# Mutating a minibinder against a TraR/DksA family regulator

The binder covered a surface of the target made of charged helical side chains, an exposed leucine and tryptophan, and neighbouring cysteine-containing loops. The target was a TraR/DksA family transcriptional regulator from Pseudomonadota, and the binder was a 66-residue, three-helix miniprotein. All structures and outcomes were computed, and every statement about binding rests on a prediction of interface quality, not a measurement.

Target sequence: MAEDPSETELAERYRPRLEAEREEIAESSAASGESRRPVELDQQSVGRLSRQDALQNQAMAQAQEARRSGRLRAIAAAVERIEEGEFGFCEDCGDFIGWRRLDLDPCAVRCTDCAR

Starting binder: PPPTEEERAHDARMSPADAELYDRLLEAFRETIAEARASGMSADAVGNLRDALQAILLEILIRLQQ

Here is the predicted structure of the unmutated complex.
Amino acid sequence: MAEDPSETELAERYRPRLEAEREEIAESSAASGESRRPVELDQQSVGRLSRQDALQNQAMAQAQEARRSGRLRAIAAAVERIEEGEFGFCEDCGDFIGWRRLDLDPCAVRCTDCAR
Amino acid sequence: PPPTEEERAHDARMSPADAELYDRLLEAFRETIAEARASGMSADAVGNLRDALQAILLEILIRLQQ
């Protein structure tokens, strides 16, 4: 029966991945900020169909921002769990979440049994 | 460093064949994300692709561990 990993082993393996993803999202948010700015349009280019396209683009950009924000919160929570010595263990049953699950997503908080 | 064989055995509810298949799929996922970045795909598009692939692989992992 395999031993559970140590707090240090988990932090060394996953903290760099979490920080890299956080940085990637920060770069994406900066780029999307430019896209979320109101478009300065010639007055004659704003018709009903053109306005619908602009509103759809704004909605899509806002949805992407919400997705990024949610992921940033999950990453921050995972880093906090590392700092508290709780990372990698299921919040429902307390068992080790598993290498394969954490390798897929270091932000996982439940093992596959509890996530069913 | 990648997990040792003993660390991978911690999830020993899968047959060796299923574990090998899953591990190959995970590697292919990582390669797909790396290639998407290298090809100049936007960070938002890479993020969407990563989220979709993670959801698929999680479902596969859950089923293989039953």
């Amino acid at each position: 029966m395999a031993e559970d990993p140590s707090e240090t082993e988990l932090a060394e393996r996953y903290r760099p991945r979490l920080e890299a993803e956080r940085e990637e999202i920060a770069e994406s948010s900066a780029a999307s900020g430019e896209s979320r700015r109101p478009v300065e349009l010639d007055q004659q280019s704003v018709g009903r169909l053109s306005r619908q396209d602009a509103l759809q683009n704004q909605a899509m950009a806002q949805a992407q921002e919400a997705r990024r924000s949610g992921r940033l919160r999950a990453i921050a929570a995972a880093v906090e769990r590392i700092e508290e010595g709780e990372f990698g263990f299921c919040e429902d049953c307390g068992d080790f979440i598993g290498w394969r699950r954490l390798d897929l997503d270091p932000c996982a908080v439940r093992c596959t049994d509890c996530a069913r | 460093p990648p997990p040792t064989e003993e660390e991978r055995a911690h999830d020993a509810r899968m047959s060796p064949a299923d574990a090998e298949l899953y591990d190959r799929l995970l590697e292919a996922f990582r390669e797909t994300i790396a290639e998407a970045r290298a090809s100049g795909m936007s960070a938002d598009a890479v993020g969407n692709l990563r989220d979709a692939l993670q959801a698929i692989l999680l479902e596969i992992l859950i089923r293989l561990q039953q």

The binder's first helix lay near target Trp99, its second faced Arg100, Leu104 and Glu24, and its third ran from Gln64 and Arg68 past Leu104 to Thr112. Each variant was made from, and compared with, the best design so far, called the working design.

## 1. Arg50 to Val

Binder Arg50, in the third helix, formed a salt bridge with target Glu24. Replacing it with valine left predicted binding essentially unchanged. Val50 made no lasting contact, and binder Asp44 lost its hydrogen bond to target Ser28, so both interactions appeared dispensable. Arg50 was retained.

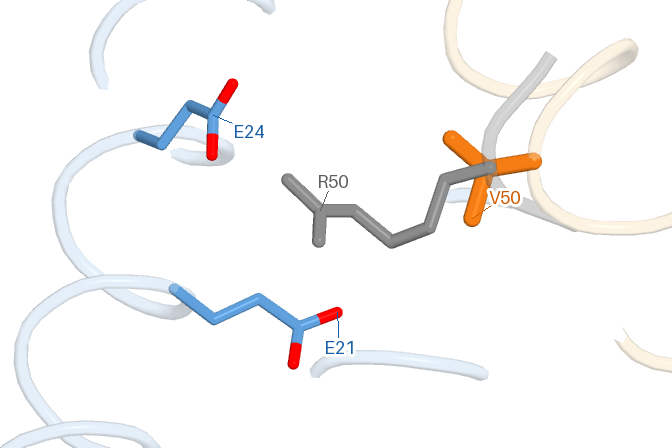
Binder Arg50 to Val near target Glu21 and Glu24, with the old side chain gray, the new one orange and target residues blue. In every panel, a dashed line is a polar contact in that particular model; the discussion ignores those that don't recur across predictions.

## 2. Arg8 to His, Tyr22 to His and Gln54 to Arg

Binder Arg8 made a backbone hydrogen bond to target Arg100, against which Tyr22 packed. Gln54 rested on target Leu104 and hydrogen-bonded to its backbone. The triple variant was neither a better nor a poorer predicted binder and was set aside.

His8 only grazed Arg100, while His22 preserved the packing. Arg54 kept the Leu104 contacts, touched target Asp105 and paired with Glu21, but also approached the positive Arg71. Gains and losses may have cancelled.

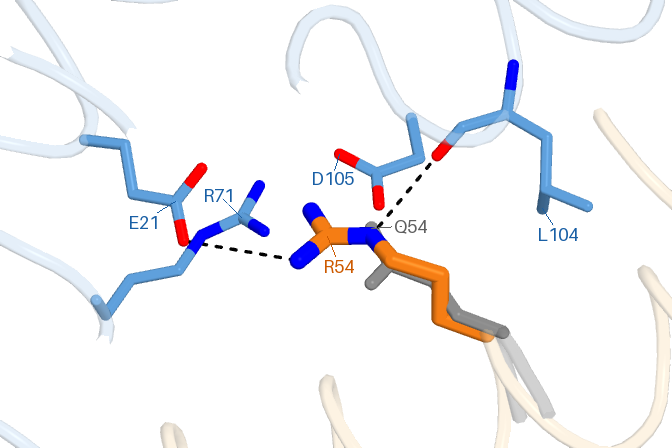
Binder Gln54 to Arg with target Glu21, Arg71, Leu104 and Asp105.

## 3. Arg30 to Ala

In the second helix, binder Arg30 sat close to the like charge of target Arg17. The modelled interface was about as good with alanine, which had no stable target contact. Any repulsion between the arginines was probably mild, and the mutation was not kept.

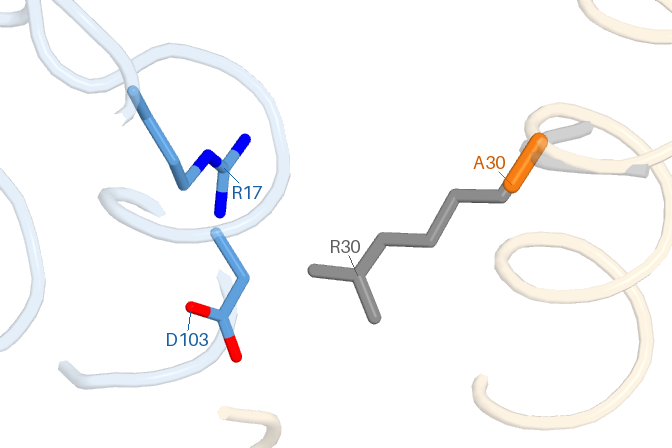
Binder Arg30 to Ala with target Arg17 and Asp103.

## 4. Asp44 to Gln

Binder Asp44, early in the third helix, formed a salt bridge with target Arg68, hydrogen-bonded to Ser28 and packed against Gln64. With glutamine, predicted binding was far weaker, and Asp44 stayed. The variant could not be placed reliably on the target. Glutamine is longer and uncharged, so this arginine-rich site probably needed the compact carboxylate.

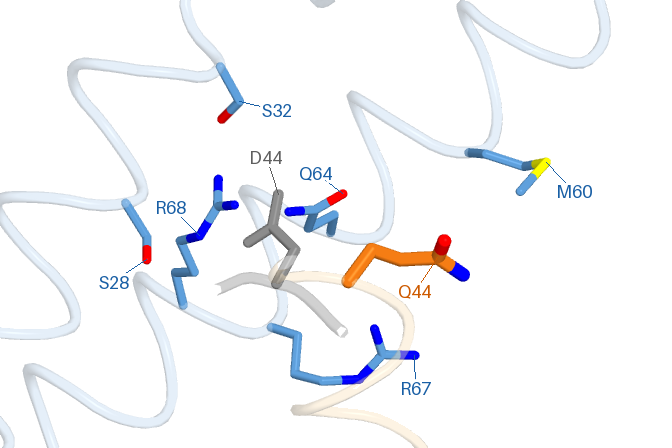
Binder Asp44 to Gln among target Ser28, Ser32, Met60, Gln64, Arg67 and Arg68.

## 5. Arg50 to Trp

This mutation exchanged binder Arg50, the partner of target Glu24, for a large aromatic residue. It made little difference to predicted binding and was not adopted. Trp50 packed against target Leu104, as did binder Leu58, while binder Phe29 lost that contact. Together with the valine variant, this suggested a position tolerant of both size and charge.

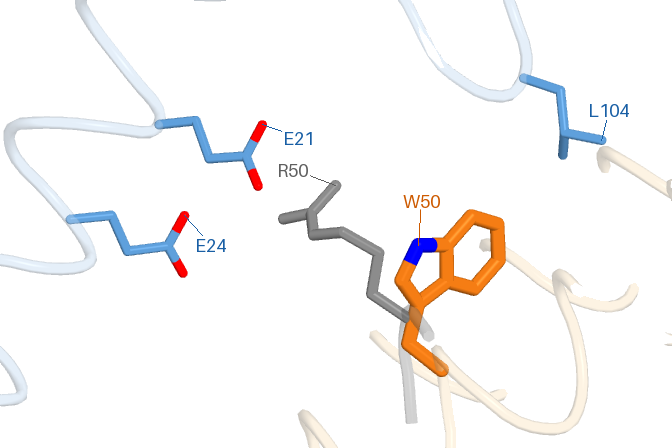
Binder Arg50 to Trp with target Glu21, Glu24 and Leu104.

## 6. Glu7 to Leu, Ala9 to Phe and Asp44 to Phe

Binder Glu7, in the first helix, paired with target Arg13, lay near Glu9, and met Trp99 through packing and a backbone hydrogen bond. Ala9 had no regular partner, and Asp44 contacted target Ser28, Gln64 and Arg68. The modelled interface deteriorated sharply, and the variant was discarded.

No dependable binding arrangement emerged. Loss of Asp44 was the likeliest cause, given the glutamine result, although the three mutations were not separated here.

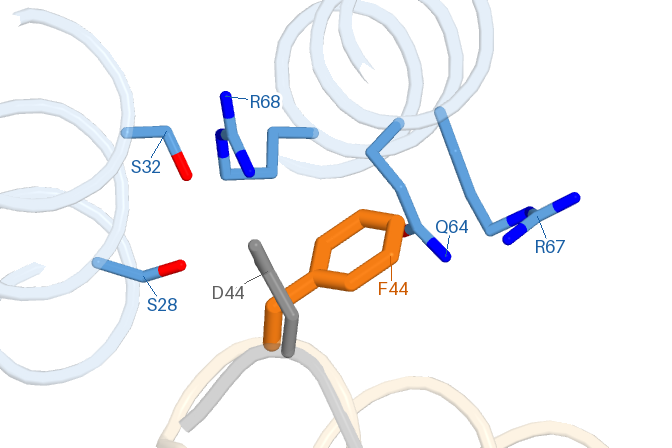
Binder Asp44 to Phe, laid onto the working design's pose, with target Ser28, Ser32, Gln64, Arg67 and Arg68.

## 7. Glu7 to Arg

This mutation reversed the charge of binder Glu7, which touched target Trp99 and lay near both Arg13 and Glu9. Predicted binding held roughly level, so the working design stood. Arg7 found no consistent partner, and binder Asp11 packed against Trp99 in its place. With both charges nearby, the glutamate may have provided little net attraction.

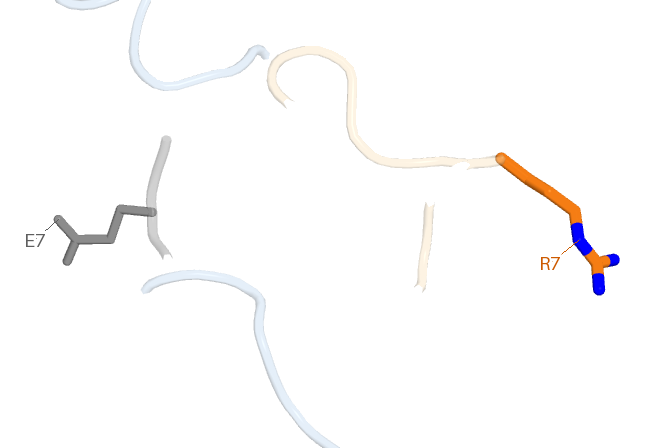
Binder Glu7 to Arg, with the old binder laid onto the new pose and no target residue close enough to draw.

## 8. Arg37 to Pro

Binder Arg37, late in the second helix, formed a salt bridge with target Glu24. The proline variant was a better predicted binder and became the working design.

Pro37 itself made no persistent target contact. Elsewhere, binder Asp11 gained packing with target Trp99 and a hydrogen bond to the Arg100 backbone, and binder Gln54 reached target Asp105. Proline restricts the backbone and often disrupts helices, so it may have acted indirectly by adjusting the binder's shape.

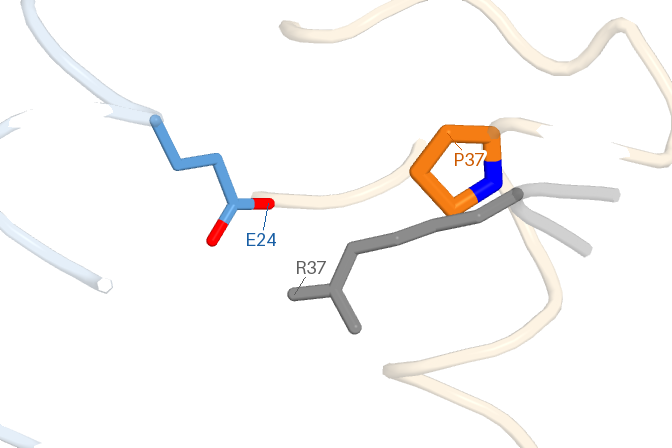
Binder Arg37 to Pro beside target Glu24.

## 9. Glu7 to Gln, Arg8 to Ala and Leu57 to Phe

Binder Glu7 lay against target Trp99 near Arg13 and Glu9, Arg8 brushed target Arg100, and Leu57 packed against target Leu104. Together the mutations were predicted to weaken binding, and none was carried forward.

Gln7 still touched Trp99, Ala8 had no regular contact, and Phe57 remained on Leu104. However, binder Phe29 lost its contact with Leu104, and the salt bridges from binder Asp44 to target Arg67 and binder Arg50 to target Glu21 disappeared. The bulkier Phe57 may have disturbed the fit, but it was never tested alone.

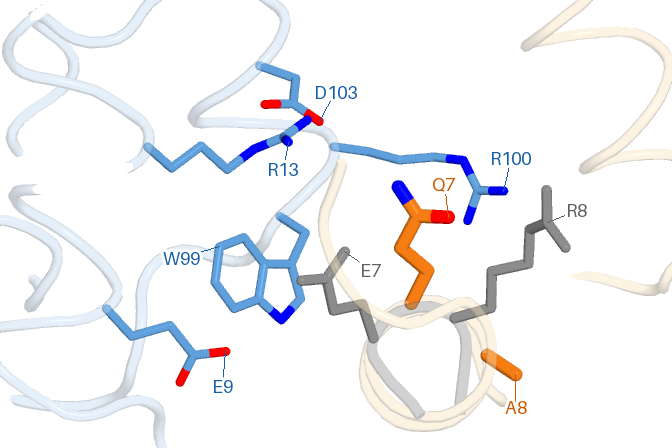
Binder Glu7 to Gln and Arg8 to Ala with target Glu9, Arg13, Trp99, Arg100 and Asp103.

## 10. Glu7 to Leu

Here leucine alone replaced binder Glu7, the residue on target Trp99 that paired with Arg13. No clear change in predicted binding followed, and Glu7 remained. Leu7 packed against target Trp99 and Arg100, while binder Asp11 lost contacts with Gly98 and the Trp99 backbone. This tolerance suggested that Leu7 was not the main problem in variant 6.

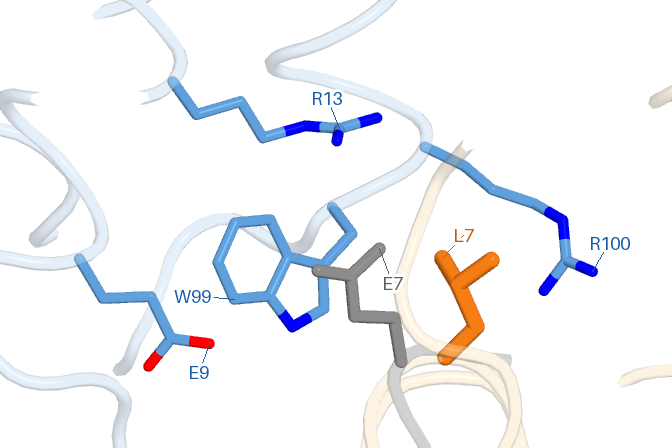
Binder Glu7 to Leu with target Glu9, Arg13, Trp99 and Arg100.

## 11. Pro2 to Arg

Binder Pro2, in the N-terminal loop, had no sustained contact with the target. The modelled interface improved with arginine, and this variant, which retained Pro37, became the working design. Arg2 also lacked a steady partner, and binder Asp11 lost contacts with target Gly98 and Trp99. The contacts did not explain the gain.

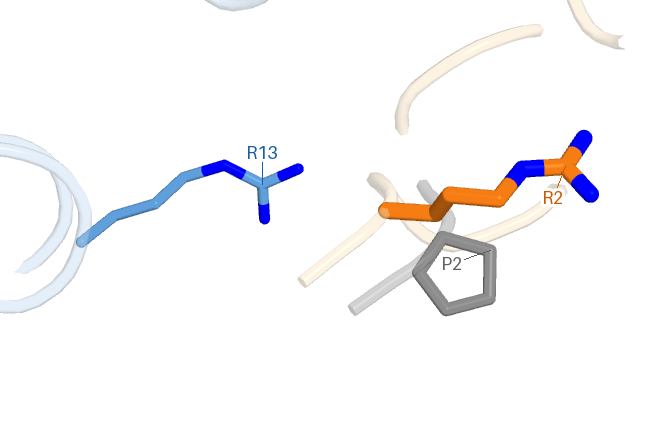
Binder Pro2 to Arg near target Arg13.

## 12. Leu61 to Trp

Binder Leu61, late in the third helix, packed against target Arg100, Arg101 and Thr112. Tryptophan made the design a much poorer predicted binder and was rejected. The prediction yielded no trustworthy complex. Leucine could nestle against the aliphatic parts of these side chains, where the rigid indole was probably too large.

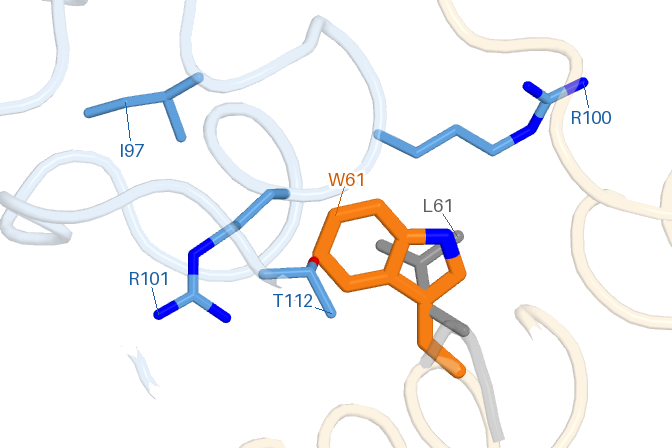
Binder Leu61 to Trp with target Ile97, Arg100, Arg101 and Thr112.

## 13. His10 to Arg, Asp23 to Ser and Pro37 to Arg

Binder His10, in the first helix, packed against target Ala2 and Phe96 and hydrogen-bonded to Asp4. Asp23, in the second, formed a salt bridge with target Arg100, and Pro37 had no steady partner. Predicted binding was about the same, and the working design was kept.

The binder shifted on the target. Arg10 paired with target Asp95 and Asp113, hydrogen-bonded to the Phe96 backbone and touched Cys111. Ser23 scarcely reached Arg100, and Arg37 regained target Glu24. Binder Glu6 now lay near the like charge of Asp95. Gains at position 10 may have been offset by these other changes.

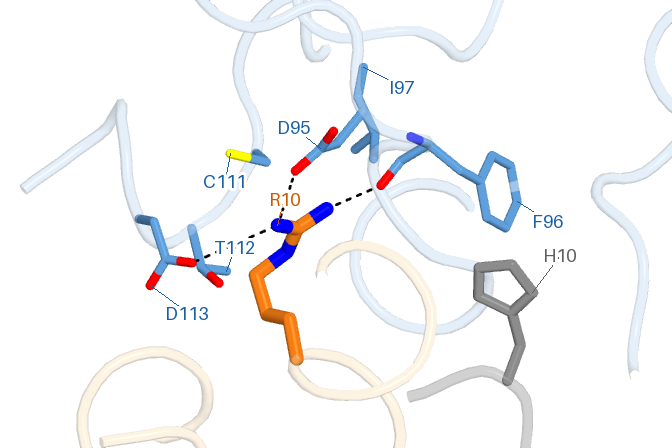
Binder His10 to Arg, with the old binder laid onto the new pose, among target Asp95, Phe96, Ile97, Cys111, Thr112 and Asp113.

## 14. Asp23 to Ser

Binder Asp23, the salt-bridge partner of target Arg100, was next changed to serine alone. Predicted binding was weaker, so the aspartate stayed. Ser23 made only marginal contact with Arg100, suggesting that the charge pair mattered and that something in variant 13 had compensated for its loss.

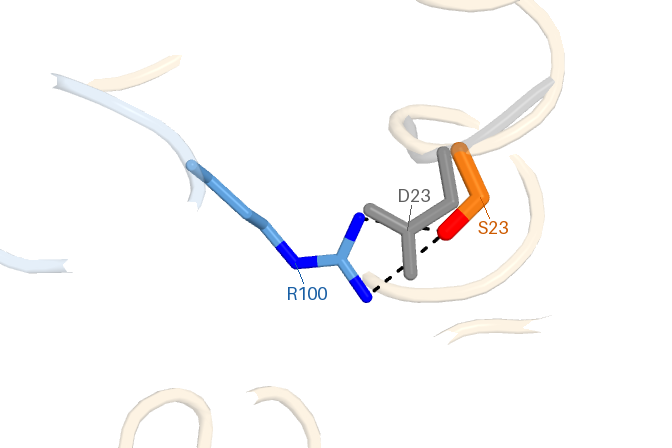
Binder Asp23 to Ser beside target Arg100.

## 15. Asp23 to Ala

Alanine then replaced the same binder aspartate opposite target Arg100. The modelled interface deteriorated, and the mutation was dropped. Ala23 made no lasting contact, and new hydrogen bonds from binder Asp11 to target Trp99 and Arg100 did not make up the difference. The serine and alanine results both pointed to the missing negative charge.

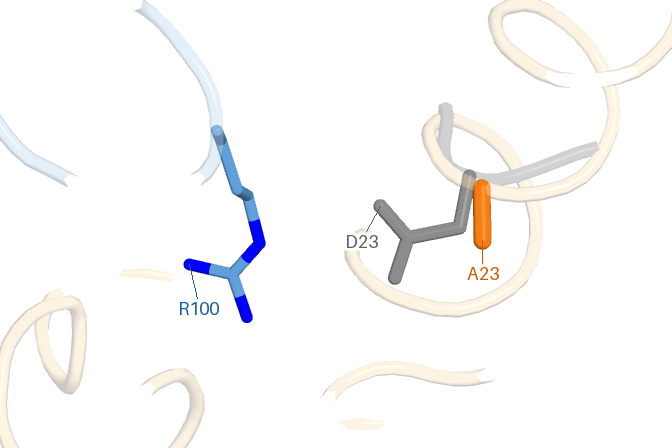
Binder Asp23 to Ala beside target Arg100.

## 16. Glu6 to Arg, His10 to Arg and Asp23 to Ser

Binder Glu6, in the first helix, had no consistent target contact. His10 touched target Ala2, Asp4 and Phe96, and Asp23 paired with target Arg100. The combination was predicted to strengthen binding and became the working design.

The binder again shifted, and both new arginines formed salt bridges with target Asp113. Arg6 also packed against Cys93 and Asp95, with a backbone hydrogen bond to the latter. Arg10 touched Cys111 and hydrogen-bonded to Thr112 and the backbones of Phe96 and Ile97. Binder Arg2 now reached target Gly85 and Phe89, while binder Glu7 left Trp99 and Arg13.

Ser23 remained at the fringe of Arg100. Because it was unfavorable alone, the gain probably came from the arginines meeting an acidic loop surface, although neither was tested singly.

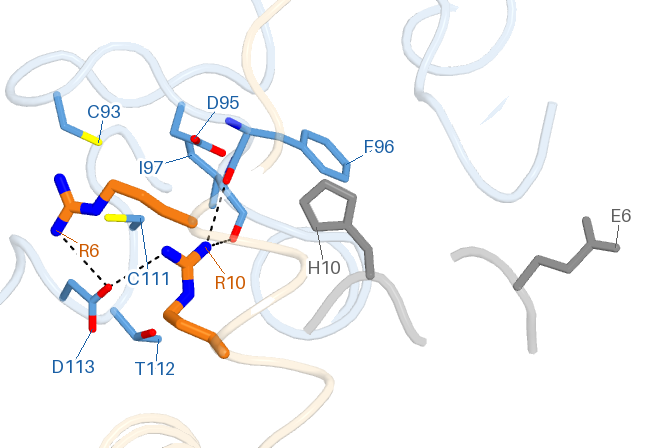
Binder Glu6 to Arg and His10 to Arg, with the old binder laid onto the new pose, among target Cys93, Asp95, Phe96, Ile97, Cys111, Thr112 and Asp113.

## The final design and the target's preferences

Variant 16 was the best design overall, a far better predicted binder than the start, with a confidently modelled interface. It carried Pro2 to Arg, Glu6 to Arg, His10 to Arg, Asp23 to Ser and Arg37 to Pro.

Final binder: PRPTERERARDARMSPADAELYSRLLEAFRETIAEAPASGMSADAVGNLRDALQAILLEILIRLQQ

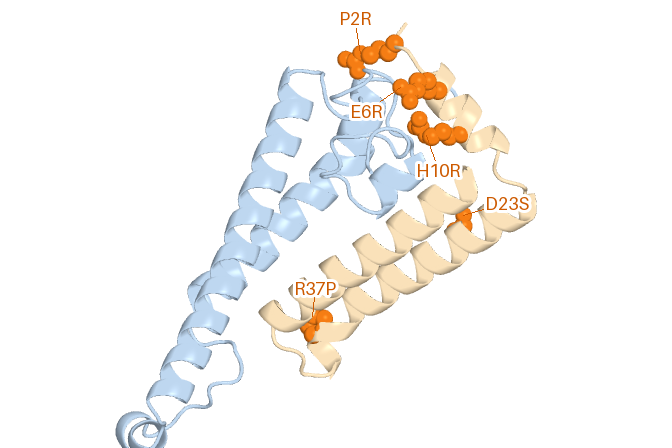
The final complex, with the target pale blue, the binder pale orange and side chains that differ from the start as orange spheres.

The predictions favored a short acidic side chain at binder position 44, facing target Arg67 and Arg68, and leucine at 61, against Arg100, Arg101 and Thr112. Between these sites, binder Leu26, Phe29, Gln54 and Leu57 covered target Leu104. Arginines at binder positions 6 and 10 were favored in combination, reaching target Asp113 and the loop around Asp95 and Phe96. Arg2 and Pro37 each helped, for less certain reasons.

Target Arg100 appeared to prefer an acidic partner. Binder Asp11 supplied one in the final design, where restoring Asp23 was not tested. Binder positions 7, 30 and 50 tolerated the single substitutions tried. The predictions argued against replacing Asp44 with a larger neutral residue, crowding position 61, or removing the charge at 23 without compensating contacts elsewhere.